Biochemist: The site on this Pseudomonas DUF596 domain-containing protein mixes acidic side chains with exposed hydrophobic ones across helices, loops and strands. How does an antibody Fv satisfy both?

The target sequence is: MNTINDDLYNLILESAYGFDTGSLWLSILNEFPDESLDNRKEIFLDVMSRLLKEGKARLALQVYLEGSTDDQINQFRDAWPQWDDIDEDTFWVRKDGVACTPGGLVWVYENGAEVWT

The starting Fv is: VH: DVQLQESGPSLVKPSQTLSLTCSVTGDSKRIFFWSWIRKFPGNRLEYMGFVRSKRYTIYNPSLKSRISITRDTSKNQYYLDLNSVTTEDTATYYCANAKLDYWGQGTLVTVSA VL: DIVLTQSPATLSVTPGNSVSLSCRASQSVNNALHWYQQKSHESPRLLIKYASILESGIPSRFSGSGSGTDFTLSINSVETEDFGMYFCQQLQSFPYTFGGGTKLEIK

Computed backbone of the complex, before any changes:
Amino acid sequence: MNTINDDLYNLILESAYGFDTGSLWLSILNEFPDESLDNRKEIFLDVMSRLLKEGKARLALQVYLEGSTDDQINQFRDAWPQWDDIDEDTFWVRKDGVACTPGGLVWVYENGAEVWT
Amino acid sequence: DVQLQESGPSLVKPSQTLSLTCSVTGDSKRIFFWSWIRKFPGNRLEYMGFVRSKRYTIYNPSLKSRISITRDTSKNQYYLDLNSVTTEDTATYYCANAKLDYWGQGTLVTVSA
Amino acid sequence: DIVLTQSPATLSVTPGNSVSLSCRASQSVNNALHWYQQKSHESPRLLIKYASILESGIPSRFSGSGSGTDFTLSINSVETEDFGMYFCQQLQSFPYTFGGGTKLEIK
């Protein structure tokens, strides 16, 4: 899939750093207003993969997710709701109110702090 | 840079709804989280809550459904509604981004008969 | 709610001297603690993020340390513009509570 350039990646990070996966999704929606939802999904997964590989974030649901970066990203891909089951503004909160993300962002700071969202 | 400014009444009567507006100017299109904080007499600060989107809000439980925080992206404005106020809601109210590195100047709201 | 207790309530210092301000949490907040400065008639200003990360634009005479329940803000060689109120805030558990503040004043 298309890899976003470093300038755009850094702009997305400026708005999303320290916040949950929903904030990352909204940052991508704002930067790619003309893209399809499927393309925005792939951009989201690419940004998430890069965050994990660069050590800027980890993923956790009560405990840290295990497996390679690709394994963890595939958990999101496999669990991704049908578009008509979710409200795109609320990301992974279904129309019936059920939230179902496989993991949340844990941000890694330069002093070694890991901040669970 | 981003600038925030609170506006609204400085005096509200008990049992009424306190309604405030935060107006945002500058390069704010990548700032999605907007918070309200208040400072009581005696320097006690309280984080009231934030809004990210129409449907994603988090509110301090101490405000017990009295609080509503909403946004109007077309006007670049964010709103606080606090229902059924008492004199204990007298405070300086600040809007701020969720990272709390941009704050408004604050507006004093007095709740008095 | 997590209670943050700041001490001392007031700290008098001659400019040029160094000081330390304490913030203690009622339960562990790991590293999720911020420090703010508020001068008279101004809004709070973020100084330190996540216990020890200096916010951009803040002078290097400010530093933070601690983790868990016991945190310190240090100011080396206090300058006259440093006088005012200092607050800690925890971000471990919502609601994100603040300490009661320490007033730093000229001796």

Structural biologist: The structures and binding changes here are all computed, not measured. Numbering runs sequentially along each chain; antibody residues carry HC (heavy chain) or LC (light chain), and unprefixed residues are the target's. Initially, HC Arg30, HC Arg52 and HC Arg55 pair with Glu31, Asp20 and Asp87. HC Phe32 lies against a helical surface, HC Phe33 meets Phe19, and LC CDR2 covers Tyr109 and its neighbours. Each variant is compared with its parent, the best design so far.

Biochemist: What verdict would you give HC S53D?

Structural biologist: Unfavourable; predicted binding goes down. HC Ser53 hydrogen-bonds to the backbone of Asp89. The variant has no reliable pose, but a carboxylate beside that acidic residue plausibly repels it.

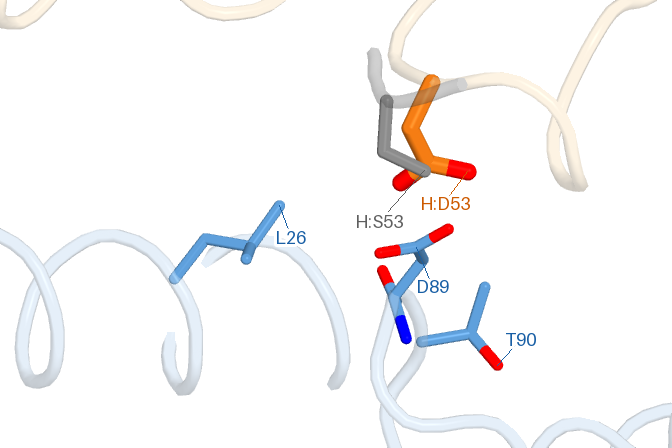
HC S53D near Leu26, Asp89 and Thr90, with the old side chain gray, the new one orange and target residues blue. These views use one predicted model apiece and draw its polar contacts as dashes; the description keeps to bonds found in a majority of the models.

Biochemist: With HC R30I/R52Y, does the binder become less sticky?

Structural biologist: Yes, it is predicted to be far less sticky. Neither replacement can keep the salt bridges to Glu31 and Asp20, and HC Arg52 also hydrogen-bonds to Ser23. Lost charge pairing is a likely cause, though the placement is uncertain and the two effects are inseparable.

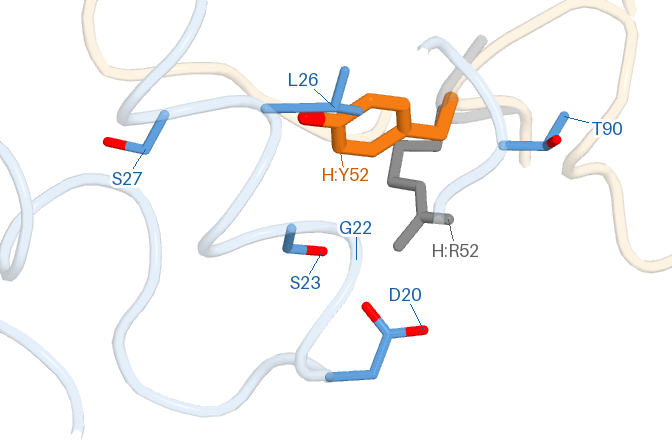
HC R52Y laid onto the parent's pose, near Asp20, Gly22, Ser23 and Leu26.

Biochemist: What happens to affinity with LC S52N?

Structural biologist: Predicted affinity falls. LC Ser52 hydrogen-bonds to Asn111. Asparagine can form such bonds too, but its longer reach may not suit the spacing; there is no dependable model to check.

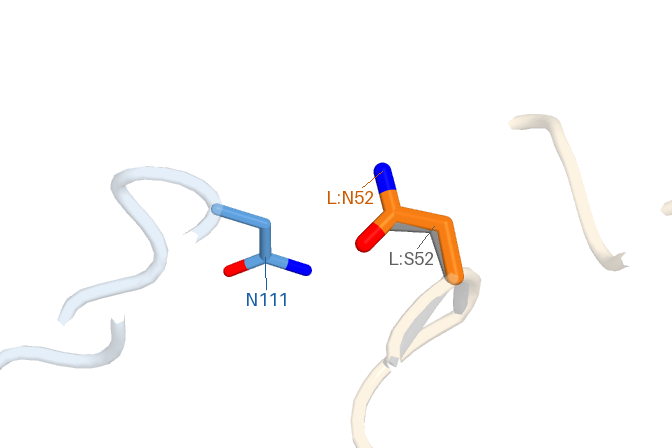
LC S52N laid onto the parent's pose, beside Asn111.

Biochemist: Your verdict on HC F33K/A98I?

Structural biologist: Very unfavourable; computed binding drops steeply, with no convincing pose. HC Phe33 and HC Ala98 both rest against Phe19. Lysine may bury a charge there, and branched isoleucine may crowd the ring.

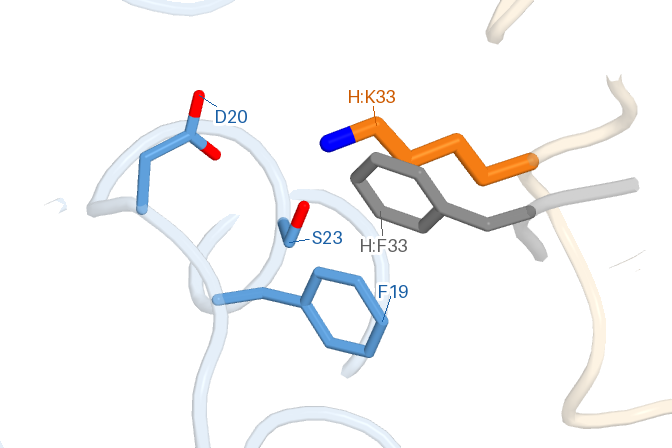
HC F33K near Phe19, Asp20 and Ser23.

Biochemist: Is the binder less sticky with HC F33M?

Structural biologist: No, it is modelled as stickier, and this becomes the parent. Methionine keeps the Phe19 contact while giving up the one with Ser23. That loss doesn't explain a gain, but a flexible, uncharged chain may fit Phe19 more comfortably.

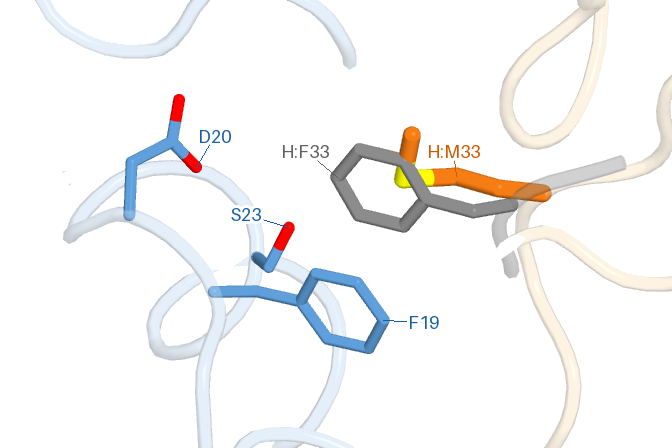
HC F33M near Phe19, Asp20 and Ser23.

Biochemist: How does affinity respond to HC R30G/S53G/Y56K with LC Y50W?

Structural biologist: Predicted affinity falls sharply. In the parent, HC Arg30 pairs with Glu31, HC Ser53 bonds to Asp89, HC Tyr56 touches Asp89 and Thr90, and LC Tyr50 lies against Tyr109 and Val115. The glycines remove side chains and may loosen their loops, but the variant cannot be placed confidently and no single substitution can be blamed.

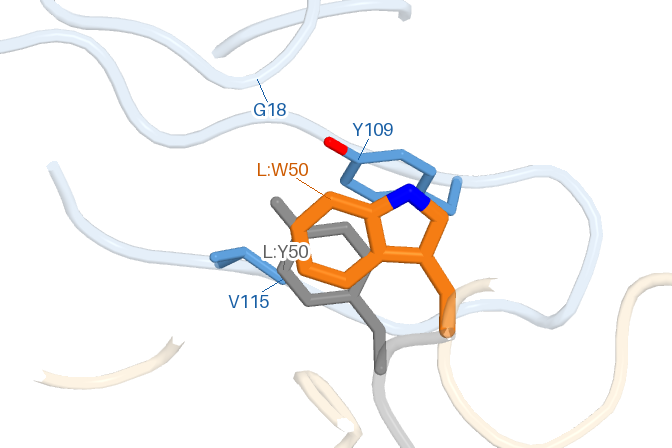
LC Y50W near Gly18, Tyr109 and Val115.

Biochemist: How do you rate HC M33L/R55H with LC Y50K/S52R?

Structural biologist: Unfavourable; modelled binding goes down. The pose shifts. HC Leu33 still meets Phe19, but HC His55 touches Val93 in place of the salt bridges to Asp87 and Asp89. Neither new LC side chain finds a steady partner, and the LC's contacts with Tyr109, Val115 and Ala113 are lost. New HC contacts with Phe19, Asp20 and Ser23 apparently don't compensate.

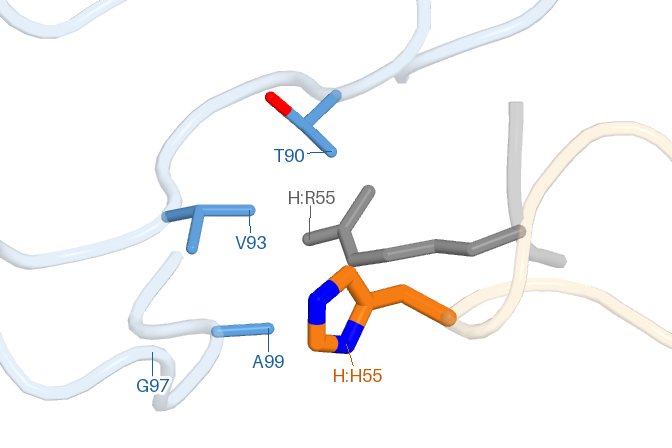
HC R55H near Thr90, Val93, Gly97 and Ala99, with the parent laid onto the new pose.

Biochemist: Does HC R30K with LC Y50R make it less sticky?

Structural biologist: Yes, much less sticky by prediction, with no trustworthy pose. Lysine keeps the charge but may not reproduce arginine's geometry against Glu31 and Leu11. Alternatively, replacing LC Tyr50 with a charged chain may spoil the packing against Tyr109 and Val115.

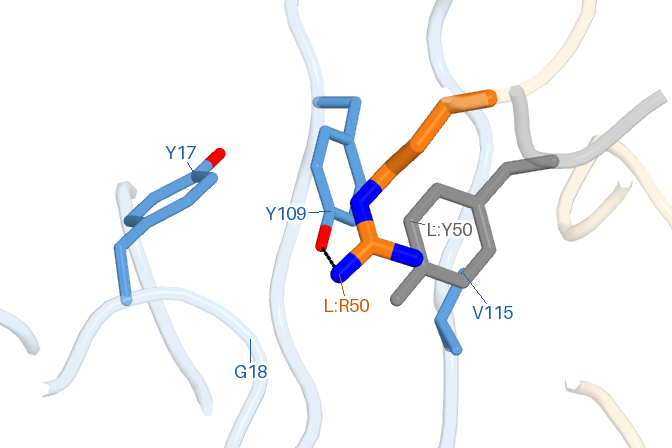
LC Y50R near Tyr17, Gly18, Tyr109 and Val115.

Biochemist: What does HC F32L/A98G do to affinity?

Structural biologist: Computed affinity rises, and both substitutions carry forward. HC Leu32 keeps Ser15, Leu26 and Ser27, loses Asn30, and picks up Ala16 and Ser23. HC Gly98 only grazes Phe19, and HC Ser53 leaves Leu26. Leucine may nestle between the helices better than a flat ring, though the glycine could also contribute.

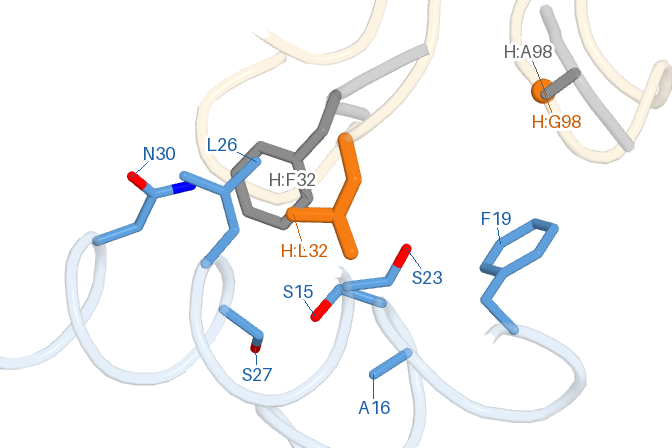
HC F32L/A98G near Ser15, Ala16, Phe19, Ser23, Leu26, Ser27 and Asn30.

Biochemist: What is the verdict on HC K54N?

Structural biologist: Strongly unfavourable; predicted binding goes well down. HC Lys54 hardly reaches Asp89, whereas asparagine bonds to its backbone and touches Leu26. The LC gains contacts too. However, HC Leu32 loses Ala16, HC Met33 loses Phe19, and HC Arg52 loses Leu26. Those losses, or removing a positive charge near an acidic loop, may outweigh the new bonds.

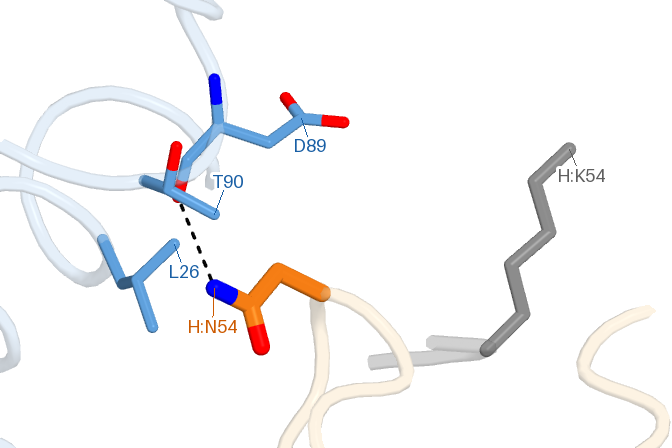
HC K54N near Leu26, Asp89 and Thr90, with the parent laid onto the new pose.

Biochemist: Would HC L32Q/Y56F with LC S52L/I53V be less sticky?

Structural biologist: Yes, far less sticky in the prediction, and its pose is unresolved. Glutamine puts a polar amide where HC Leu32 meets Ala16 and Leu26, while leucine cannot make LC Ser52's bond to Asn111. The other substitutions trim side chains touching Thr90 and the stretch from Tyr109 to Asn111. Any could contribute.

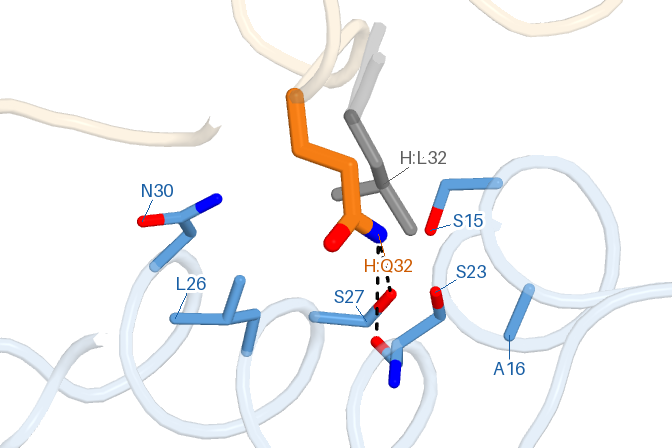
HC L32Q near Ser15, Ala16, Ser23, Leu26, Ser27 and Asn30.

Biochemist: What happens to affinity with HC M33H and LC N31L/A32L/I53L?

Structural biologist: Modelled affinity rises, making this the parent. HC His33 retains Phe19 and adds a hydrogen bond to Ser23. LC Leu31 keeps Ala113, and LC Leu53 keeps Tyr109, Glu110 and Asn111. LC Leu32 brushes Ala113, Glu114 and Val115, where alanine had no steady contact. LC Tyr50 gains Ala113, although HC Leu32 loses Ala16 and Ser27. The new bond and wider hydrophobic cover could both help; neither is isolated.

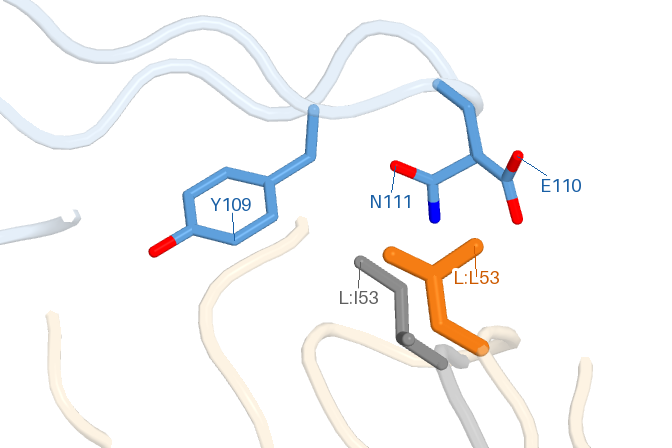
LC I53L beside Tyr109, Glu110 and Asn111.

Biochemist: How do you judge HC I58V with LC A51T?

Structural biologist: Neutral; predicted binding is essentially flat, so the parent stays. Neither position holds a steady contact with the target before or after, which probably explains the indifference.

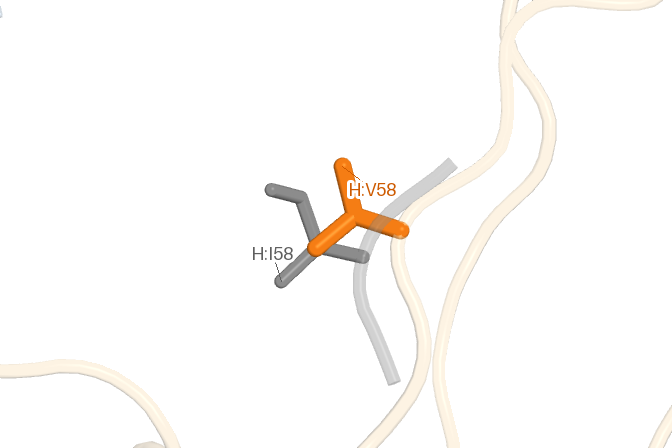
HC I58V, with no target residue close enough to draw.

Biochemist: With HC R52Q and LC L32Y, is it less sticky?

Structural biologist: Yes, it is computed to be less sticky. Glutamine keeps the Ser23 bond but loses the Asp20 salt bridge and the packing against Gly22 and Leu26. LC Tyr32 touches Glu114 and Val115 and bonds to the Glu114 backbone, and HC Lys29 engages Asn30, while LC Tyr50 loses Ala113. I infer that these additions don't make up for the arginine.

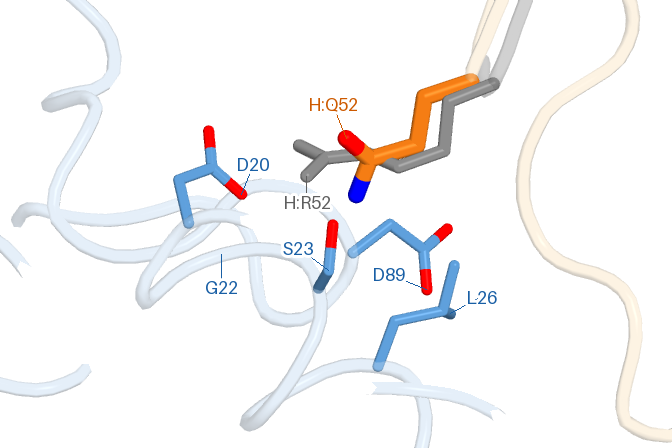
HC R52Q near Asp20, Gly22, Ser23, Leu26 and Asp89.

Biochemist: Where does affinity go with HC R30A/R52D/Y56H and LC L53N?

Structural biologist: Predicted affinity plunges, and no credible pose emerges. Both arginine salt bridges are removed, and HC Asp52 would face Asp20 with like charge. LC Asn53 also offers Tyr109 less hydrophobic surface. HC Tyr56 only skims Asp20 in the parent, so its replacement may matter less.

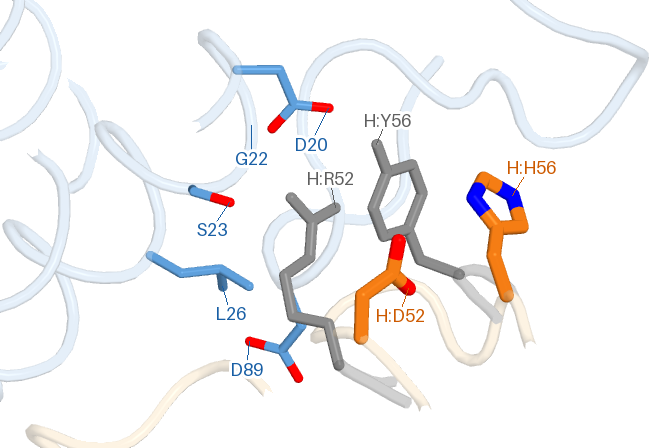
HC R52D/Y56H near Asp20, Gly22, Ser23, Leu26 and Asp89.

Biochemist: What verdict does HC R52H with LC S52Y get?

Structural biologist: Very unfavourable; computed binding goes far down, without a settled pose. Histidine is shorter than arginine and mostly neutral, so probably a poor partner for Asp20. Tyrosine may be too bulky for LC Ser52's place beside Asn111.

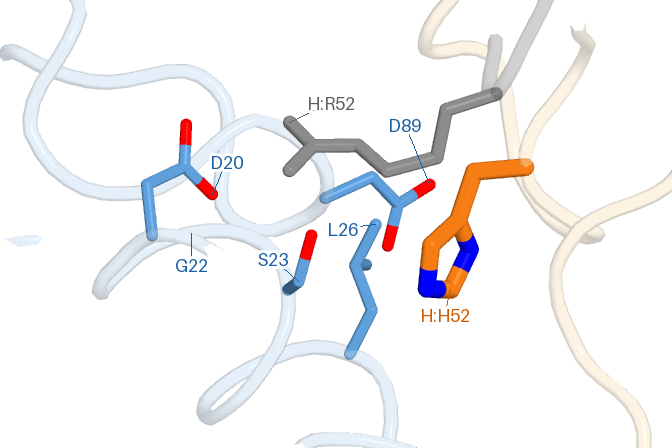
HC R52H near Asp20, Gly22, Ser23, Leu26 and Asp89.

Biochemist: Does HC Y56F with LC Y50W make it less sticky?

Structural biologist: No, it is predicted to be about equally sticky, and the parent stays. HC Phe56 remains marginal, grazing Asp89 instead of Asp20. LC Trp50 loses tyrosine's hydrogen bond to Tyr109 but preserves packing against Tyr109, Ala113 and Val115, plus the backbone bond to Asn111. Aromatic coverage seems to matter more than the hydroxyl, and the earlier drop with LC Y50W may reflect its accompanying substitutions.

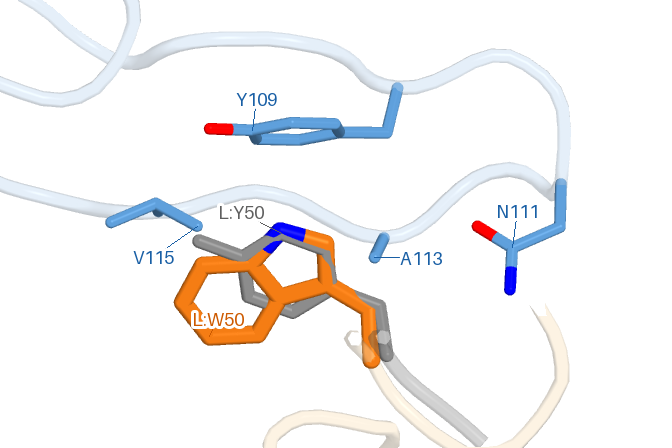
LC Y50W near Tyr109, Asn111, Ala113 and Val115.

Biochemist: Which design comes out best?

Structural biologist: The one carrying HC F32L/F33H/A98G and LC N31L/A32L/I53L. Its modelled interface is confident, and it is predicted to bind far better than the start.

Its sequence is: VH: DVQLQESGPSLVKPSQTLSLTCSVTGDSKRILHWSWIRKFPGNRLEYMGFVRSKRYTIYNPSLKSRISITRDTSKNQYYLDLNSVTTEDTATYYCANGKLDYWGQGTLVTVSA VL: DIVLTQSPATLSVTPGNSVSLSCRASQSVNLLLHWYQQKSHESPRLLIKYASLLESGIPSRFSGSGSGTDFTLSINSVETEDFGMYFCQQLQSFPYTFGGGTKLEIK

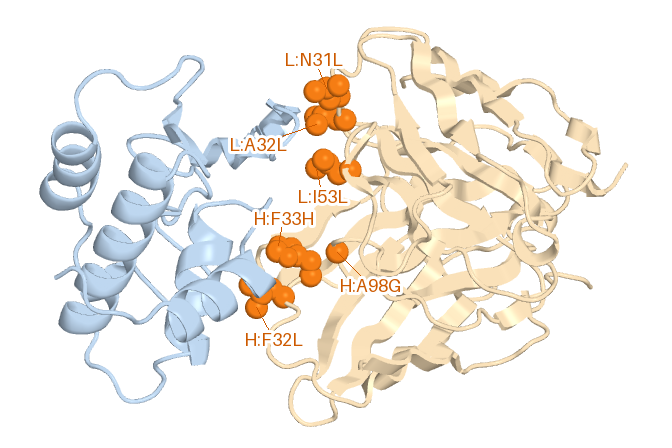
The final complex, with the target pale blue, the binder pale orange and side chains that differ from the start as orange spheres.

Biochemist: What does this target want from a binder?

Structural biologist: The predictions favour HC Arg30 opposite Glu31 and HC Arg52 opposite Asp20 and Ser23. Every variant replacing either fares worse, although neither is changed alone. Between them, they favour HC Leu32 against Leu26, and an uncharged side chain at HC 33 against Phe19: methionine helps by itself, and histidine also bonds to Ser23. HC Lys99 adds Phe19 packing and a bond to the Glu14 backbone, with little bulk beside it at HC 98.

On the LC, they favour an aromatic at 50 over Tyr109 and Val115, a small serine at 52 for Asn111, and leucines at 31, 32 and 53, supported only as a group with HC His33. Keep HC Lys54 despite its slight contact. The predictions argue against acids facing Asp20 or Asp89, positive charges at HC 33 or LC 50, larger side chains at LC 52, and new hydrogen bonds that cost the packing on Phe19 and Leu26.